# Nanobody design against Xenopus intestinal fatty acid-binding protein

The binder, a nanobody, covered a patch of strands and adjoining loops on Xenopus intestinal fatty acid-binding protein, a surface mixing hydrophobic and polar side chains. All structures and binding effects here came from model predictions, and experiments might show something different.

Target sequence: MAFDGTWKVDRSENYEKFMEVMGVNIVKRKLGAHDNLKVIIQQDGNNFTVKESSTFRNIEIKFTLAQPFEYSLADGTELNGAWFLQDNQLLGTFTRKDNGKVLQTTRQIIGDELVQTYEYEGTESKRIFKRG

Starting nanobody: QVQLQESGGGLVQAGGSLRLSCAASGSIDSILYIGWYRQAPGKEREQVAGIFFNNRIRYADSVKGRFTISRDNDTVYLQMNSLKPEDTAVYYCAALIVPRGRPGELDPYWGQGTQVTVSS

The two are predicted to dock like this:
């Protein structure tokens, strides 16, 4: 499956500003900018297993496309949402439990890189991953 | 209680058009996704078209250029033009909805389905 494998964050665009708009405090933002994030993705039909490893934590997330699931961001923000797959792009739409506002995110493979985008309250950000 | 009600299915000759509608009703705070799936006999249910938060729209490749999804408040429409026999299926409205007064809860909803039959 196109997303399967190990992906290590290589670079980010506007990520500190995105964290600021999300309400992440400055200490956590500075740490988050250098979190050495690695994700291992395995897809089996509509079912995904994603293992996240970073300086903050190691977690495993399982989800089925189009079905809501709960997810906590590294700063403790609680989300409820779902992933959709169309045109070889994953689109995630999530609502925050604390204020109801919506985070949209995408994952797409462009060349040899996994590009993850974030959109929240008019702010856009990217994190770009290489295989590793 | 949130409910989805489809209408507009029927029998049509190949090359013809149909317009499906889906009205979402009940105590709704926000809609994070609303769209259409279809299921032909003996096949898995597949996404046809959907509208995401901030009016981001997606179509299945098999219907691009022939089908148009649009939304007016809590009603979504699927205009189906240039219909082909392979479009024959039960069409389901589907949504992910935050109920009013329950921020952070996100529930899936499905309509009962409407039959679309395209004859040669």
């Amino acid at each position: 499956m196109a997303f399967d494998g190990t992906w290590k964050v290589d670079r980010s665009e506007n990520y500190e500003k995105f964290m600021e708009v999300m309400g992440v405090n400055i200490v956590k933002r500075k740490l988050g900018a250098h979190d050495n994030l690695k994700v291992i993705i395995q897809q089996d039909g509509n079912n995904f297993t994603v293992k996240e490893s970073s300086t903050f934590r190691n977690i495993e997330i399982k989800f089925t496309l189009a079905q809501p699931f709960e997810y906590s961001l590294a700063d403790g923000t609680e989300l409820n949402g779902a992933w959709f797959l169309q045109d070889n792009q994953l689109l995630g739409t999530f609502t925050r439990k604390d204020n109801g506002k919506v985070l949209q995110t995408t994952r797409q493979i462009i060349g040899d890189e996994l590009v993850q985008t974030y959109e929240y309250e008019g702010t856009e950000s990217k994190r770009i991953f290489k295989r590793g | 209680q949130v409910q989805l009600q489809e209408s507009g299915g029927g029998l049509v000759q190949a090359g013809g058009s149909l317009r499906l509608s889906c009205a979402a009703s009940g105590s709704i705070d926000s809609i994070l996704y609303i769209g259409w799936y279809r299921q032909a006999p003996g096949k898995e249910r597949e996404q046809v078209a959907g509208i995401f938060f901030n009016n981001r729209i997606r179509y299945a490749d098999s219907v691009k250029g022939r089908f148009t999804i649009s939304r007016d408040n809590d009603t979504v429409y699927l205009q189906m033009n240039s219909l082909k026999p392979e479009d024959t299926a039960v069409y389901y409205c589907a949504a992910l909805i935050v109920p009013r007064g329950r921020p952070g809860e996100l529930d899936p909803y499905w309509g009962q389905g409407t039959q679309v039959t395209v004859s040669s």

Residues are numbered sequentially along each chain, without an antibody numbering scheme. Every change was to the binder, and each candidate was built from and compared with the best design so far.

Candidate 1. P103->E and L106->K put charges into CDR3, where P103 grazed target K97 and G100, and L106 lay against target N80 and G81. The pair was predicted to impair binding severely. No reliable pose emerged. Lysine may have suited the leucine's close contact poorly, though losing the rigid proline could also have unsettled the loop.

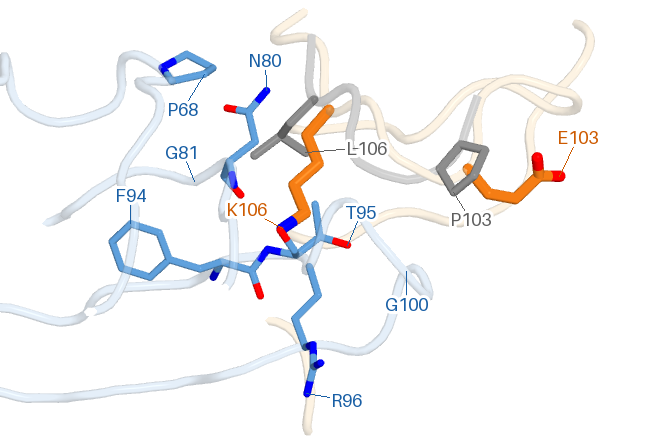
L106->K and P103->E laid onto the earlier pose near target N80, G81 and G100, with old side chains gray, new ones orange and target residues blue. These views use one predicted model apiece and draw its polar contacts as dashes; some don't hold up in repeat predictions, and the text doesn't count them.

Candidate 2. L32->N replaced a CDR1 leucine nestled against target T93, F94, T95 and V102. It ranked far worse, and the binder could not be placed with confidence. An amide is similar to leucine in size but prefers water, so this site probably needed a nonpolar side chain.

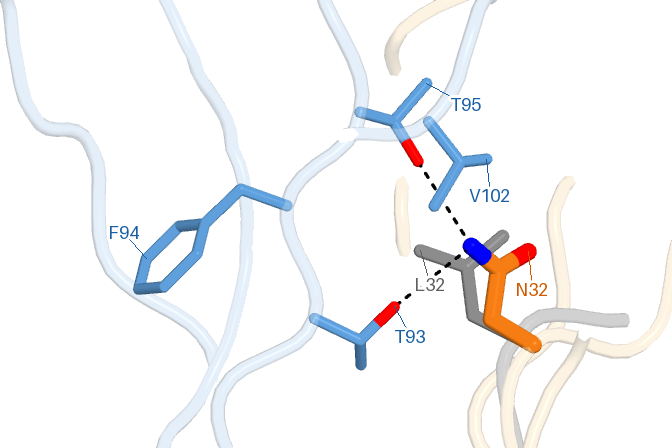
L32->N beside target T93, F94, T95 and V102.

Candidate 3. F52->I and F53->I removed neighboring rings from CDR2. F52 had rested on target F84 and L91, while F53 touched target V102 and Q104 and hydrogen-bonded to the latter through its backbone. The combination was computed to be highly unfavorable, leaving the pose uncertain. Both positions stayed hydrophobic, which suggested that shape mattered at one or both.

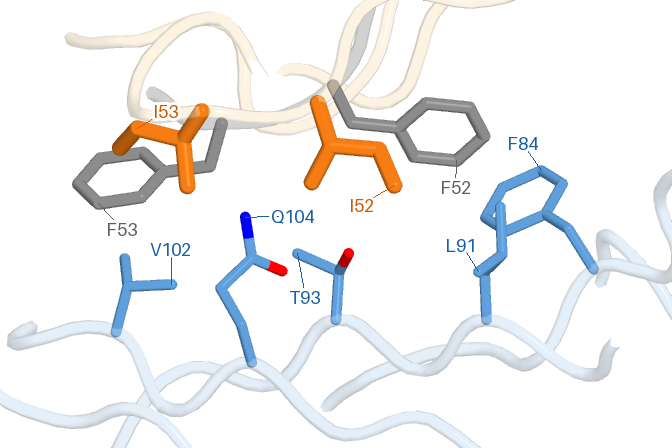
F52->I and F53->I with target F84, L91, V102 and Q104.

Candidate 4. F53->Q came with R56->H. F53 lay on target V102 and Q104, and R56 touched target L91 while forming a salt bridge with E119. Together the changes were expected to hurt badly. With no dependable pose, the cause remained unclear, although histidine lacks arginine's reach and most of its charge.

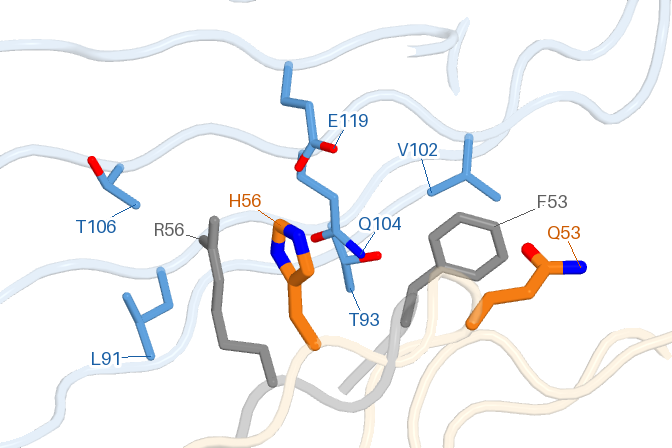
F53->Q and R56->H near target L91, V102, Q104 and E119.

Candidate 5. N55->G and R58->L both fell in CDR2. N55 had no lasting target contact, whereas R58 leaned on target Q86 and hydrogen-bonded to Q89. The pair was predicted to improve binding and was carried forward. L58 touched target Q86 and L91, and G55 still made no steady contact. Binder N54 settled against target Q104, and binder R56 took up the bond to Q89 but lost its salt bridge. The backbone bond from binder F53 also disappeared. Better nonpolar packing or a loop relaxed by glycine could have explained the gain.

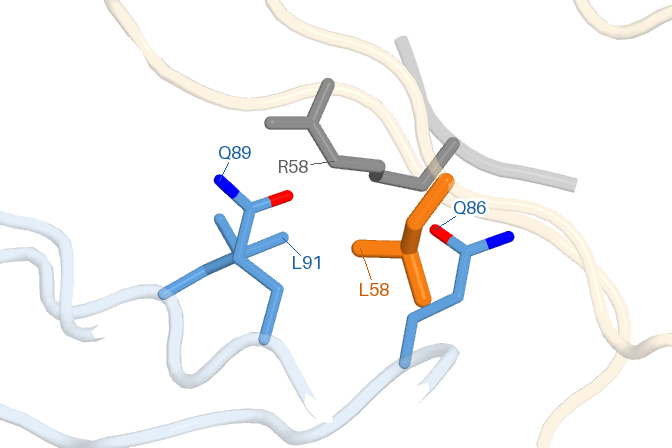
R58->L with target Q86, Q89 and L91.

Candidate 6. I57->V shortened a CDR2 residue that only brushed target Q86, and G104->A added a methyl group where CDR3 skimmed target N80, T95, R96, K97 and G100. This candidate ranked much worse and had no trustworthy pose. Such faint contacts did not explain so large a drop.

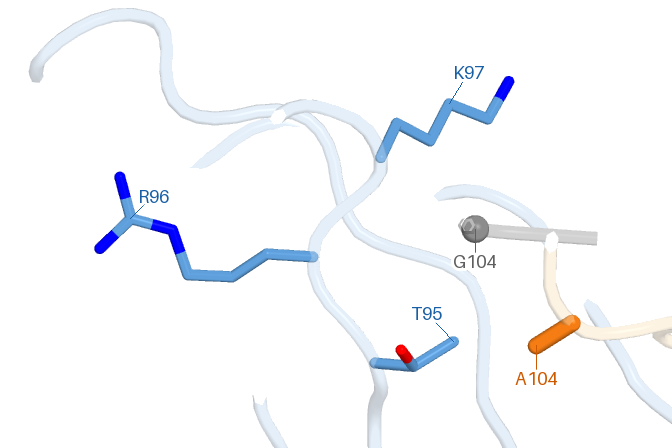
G104->A laid onto the earlier pose beside target T95, R96 and K97.

Candidate 7. L32->V and Y33->M altered CDR1, where L32 met target T93, F94, T95 and V102, and Y33 met target F84. Predicted binding diminished sharply. M33 still reached F84, but V32 retained only T93 and V102. The shorter valine plausibly underfilled its site, though methionine may have shared the cost.

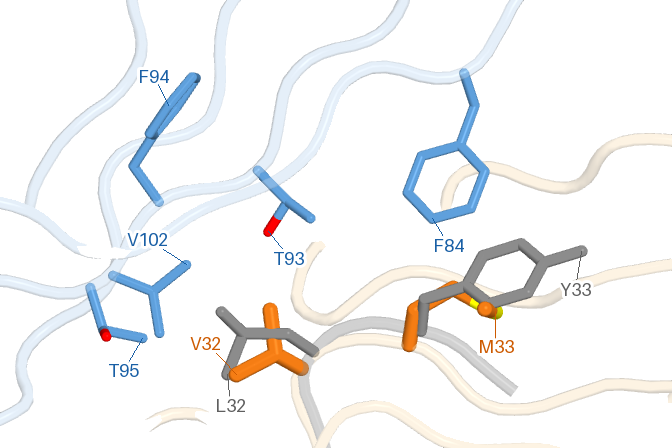
L32->V and Y33->M against target F84, T93, F94, T95 and V102.

Candidate 8. P108->Y replaced a CDR3 proline that touched target P68. The change was predicted to boost binding greatly, and this became the best design so far. Y108 lay against both A66 and P68 of the target and hydrogen-bonded to the A66 backbone, while binder L58 gained contact with target F84. Tyrosine probably suited this loop because it offered a broad ring for packing along with the reach to bond to the main chain.

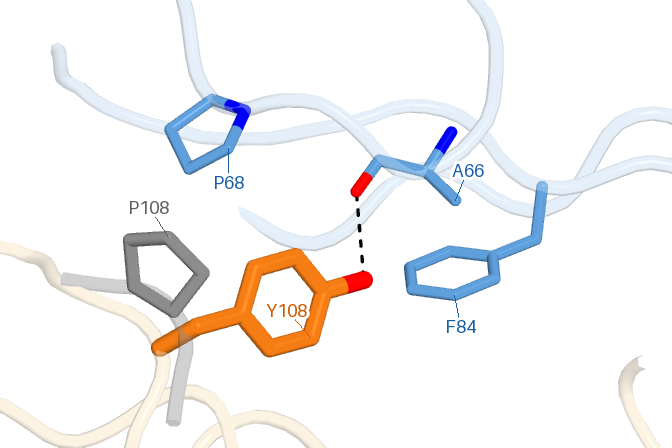
P108->Y with target A66, P68 and F84.

Candidate 9. Y33->I and F53->S exchanged rings that rested on target F84 and V102, respectively. The result was computed to be favorable, and both changes were kept. I33 maintained the F84 contact, and S53 hydrogen-bonded to target Q104. Binder I57 gained a backbone bond to target Q86, while binder L32 lost one to T93. Smaller side chains may have let the loops seat differently, but neither change could be credited alone.

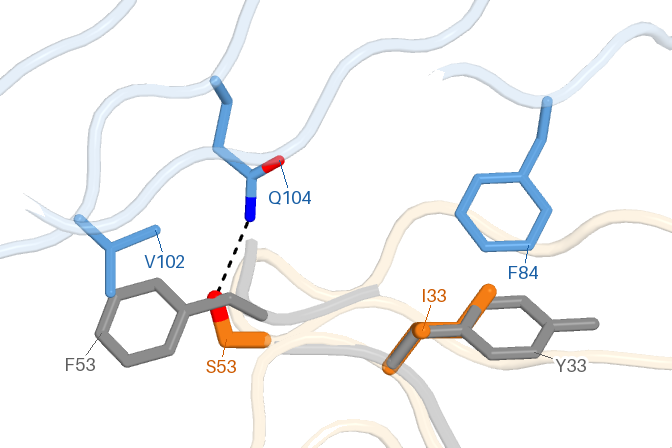
Y33->I and F53->S near target F84, V102 and Q104.

Candidate 10. L58->G was paired with G104->A. L58 had covered target F84 and Q86, and G104 made a backbone hydrogen bond to target N80. The pair was expected to hurt binding considerably. A104 kept that bond and added packing and a backbone bond with target K97. G58 bonded to Q86 through its backbone, but binder I57 and Y59 lost their own bonds to it, and binder L96 left target P68. Removing the leucine's packing seemed the likelier cause.

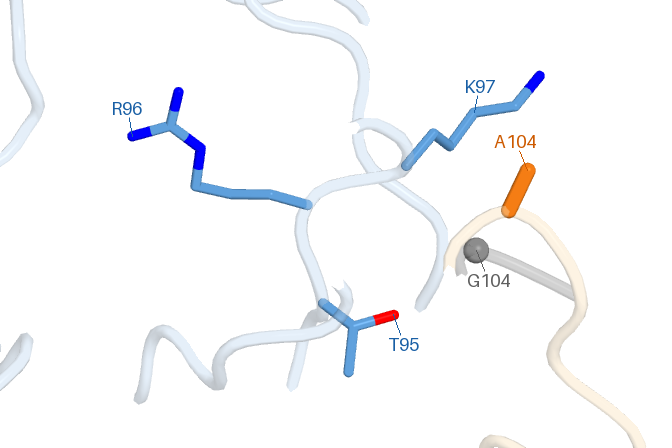
G104->A beside target T95, R96 and K97.

Candidate 11. L32->Y and L58->D replaced the leucine on target T93, F94, T95 and V102 and the one on target F84 and Q86. The candidate ranked far below the best design so far, with no convincing placement. Tyrosine may have crowded the first site, and aspartate would have been costly to bury beside a phenyl ring.

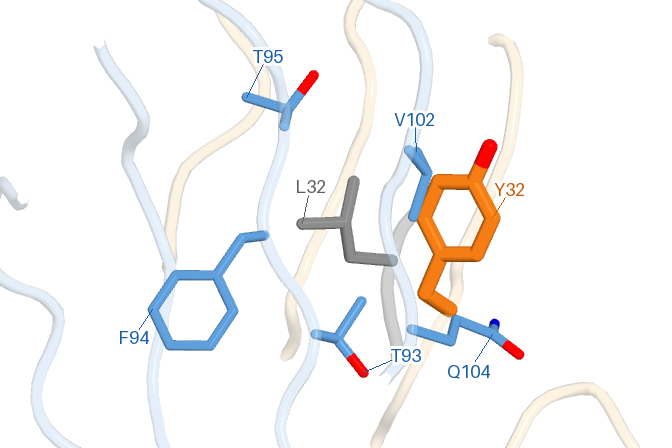
L32->Y with target T93, F94, T95, V102 and Q104.

Candidate 12. S53->L replaced the serine that hydrogen-bonded to target Q104. Predicted binding was essentially unchanged, and serine stayed. L53 touched target V102, binder N54 gained a backbone bond to Q104, and binder I57 lost its bond to target Q86. Polar and nonpolar contacts apparently traded about evenly here.

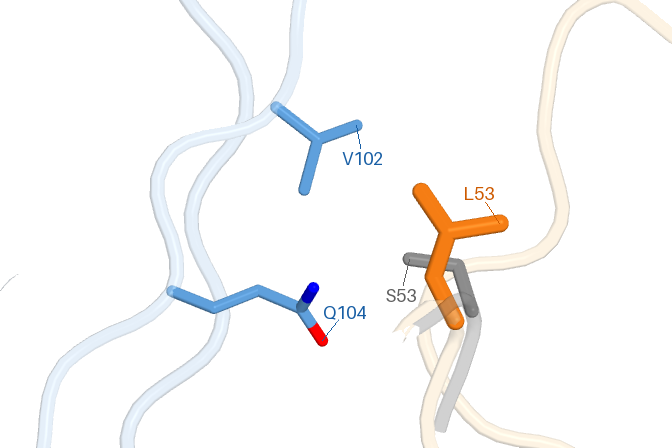
S53->L between target V102 and Q104.

Candidate 13. G104->Q and L106->H changed the CDR3 stretch where the G104 backbone bonded to target N80 and L106 lay on target N80 and G81. The pair was computed to be strongly unfavorable. The new glutamine found no stable partner. H106 touched N80 and bonded to its backbone but no longer covered G81, and binder Y108 lost both its packing and its bond with target A66. A shifted loop may therefore have disrupted the tyrosine's hold.

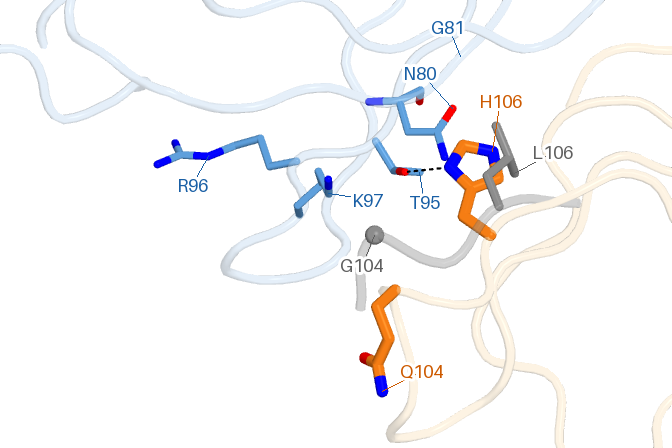
G104->Q and L106->H near target N80, G81, T95 and K97.

Candidate 14. L96->F enlarged a CDR3 residue that contacted target P68 and F84. This was predicted to impair binding. F96 kept P68 but met G81 and A82 in place of F84. Binder L106 exchanged target G81 for T95, binder Y108 stopped packing against target A66, and binder I57 lost its bond to target Q86. The ring seemed to fit only by displacing its neighbors.

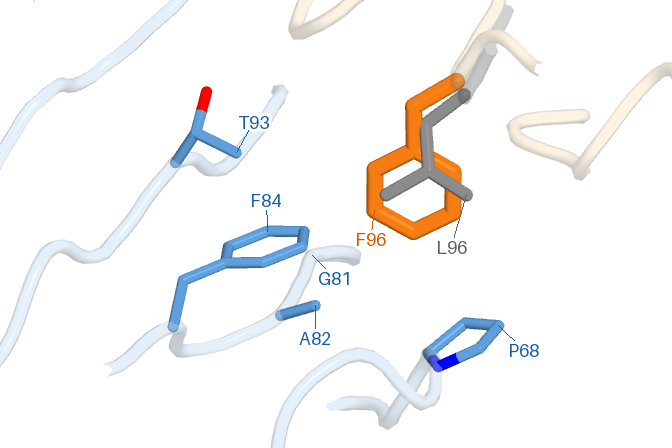
L96->F among target P68, G81, A82 and F84.

Candidate 15. L32->F and L106->F put rings in place of the leucine on target T93, F94, T95 and V102 and the one on target N80 and G81. A steep loss of binding was predicted, and the pose was unresolved. One or both sites probably lacked room for a rigid ring.

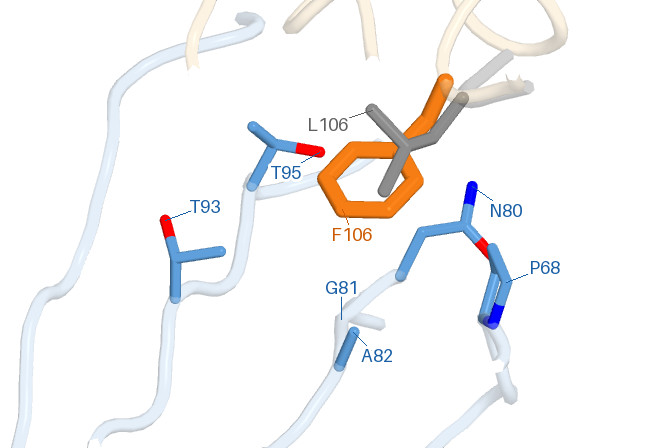
L106->F with target N80, G81, A82 and T95.

Candidate 16. G104->R added a long, charged side chain where the glycine backbone bonded to target N80. It ranked about the same and was not adopted. R104 preserved that bond and formed a salt bridge with target E78, but also lay against the positively charged target K97. Binder L106 traded target G81 for T95, and binder I57 lost its bond to target Q86. Gains and losses may have canceled, and glycine was evidently not essential.

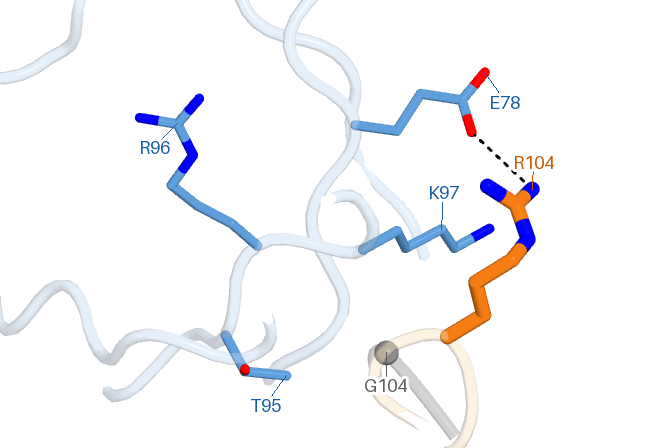
G104->R near target E78, T95, R96 and K97.

Candidate 17. L32->A and Y108->N shrank the leucine on target T93, F94, T95 and V102 and the tyrosine on target A66 and P68. The changes were expected to hurt a great deal. A32 merely grazed T93, N108 kept only P68, and binder I57 lost its bond to target Q86. Both side chains were probably too short to replace the lost packing.

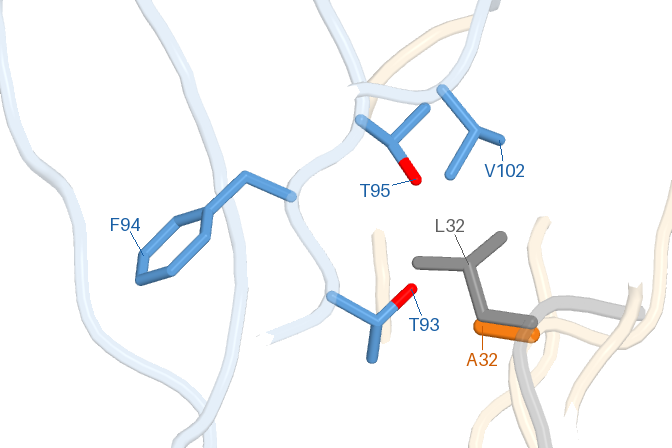
L32->A facing target T93, F94, T95 and V102.

The best design overall was candidate 9, carrying Y33->I, F53->S, N55->G, R58->L and P108->Y. It ranked far better than the start, and its interface was predicted with confidence.

Final nanobody: QVQLQESGGGLVQAGGSLRLSCAASGSIDSILIIGWYRQAPGKEREQVAGIFSNGRILYADSVKGRFTISRDNDTVYLQMNSLKPEDTAVYYCAALIVPRGRPGELDYYWGQGTQVTVSS

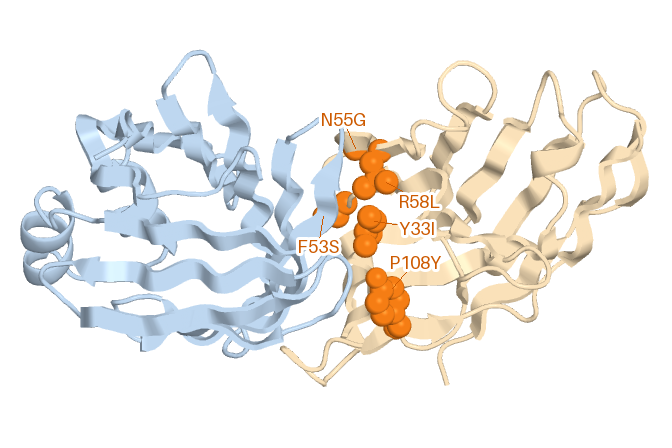
The final complex, with the target pale blue, the binder pale orange and side chains that differ from the start as orange spheres.

The predictions favored close-fitting hydrophobic side chains across the target's strands. Binder I33, F52, L58 and L96 surrounded target F84, L32 covered the patch formed by target T93, F94, T95 and V102, and L106 lay over target N80 and G81. At the edge, tyrosine at binder position 108, packing and bonding against the target's A66–P68 loop, gave the clearest predicted gain from a single change. Backbone bonds to target Q86 and N80 and a salt bridge from binder K64 to target D87 supplemented the packing.

Binder position 53 accepted serine or leucine, and 104 accepted glycine or arginine, so extra polar contacts were no guarantee of progress. The predictions argued against a polar residue at binder position 32 and an aromatic ring at 96. Resizing L32, replacing L106, shrinking Y108, swapping F52 for isoleucine, or putting glycine or aspartate at 58 also looked risky, although that evidence came only from paired changes.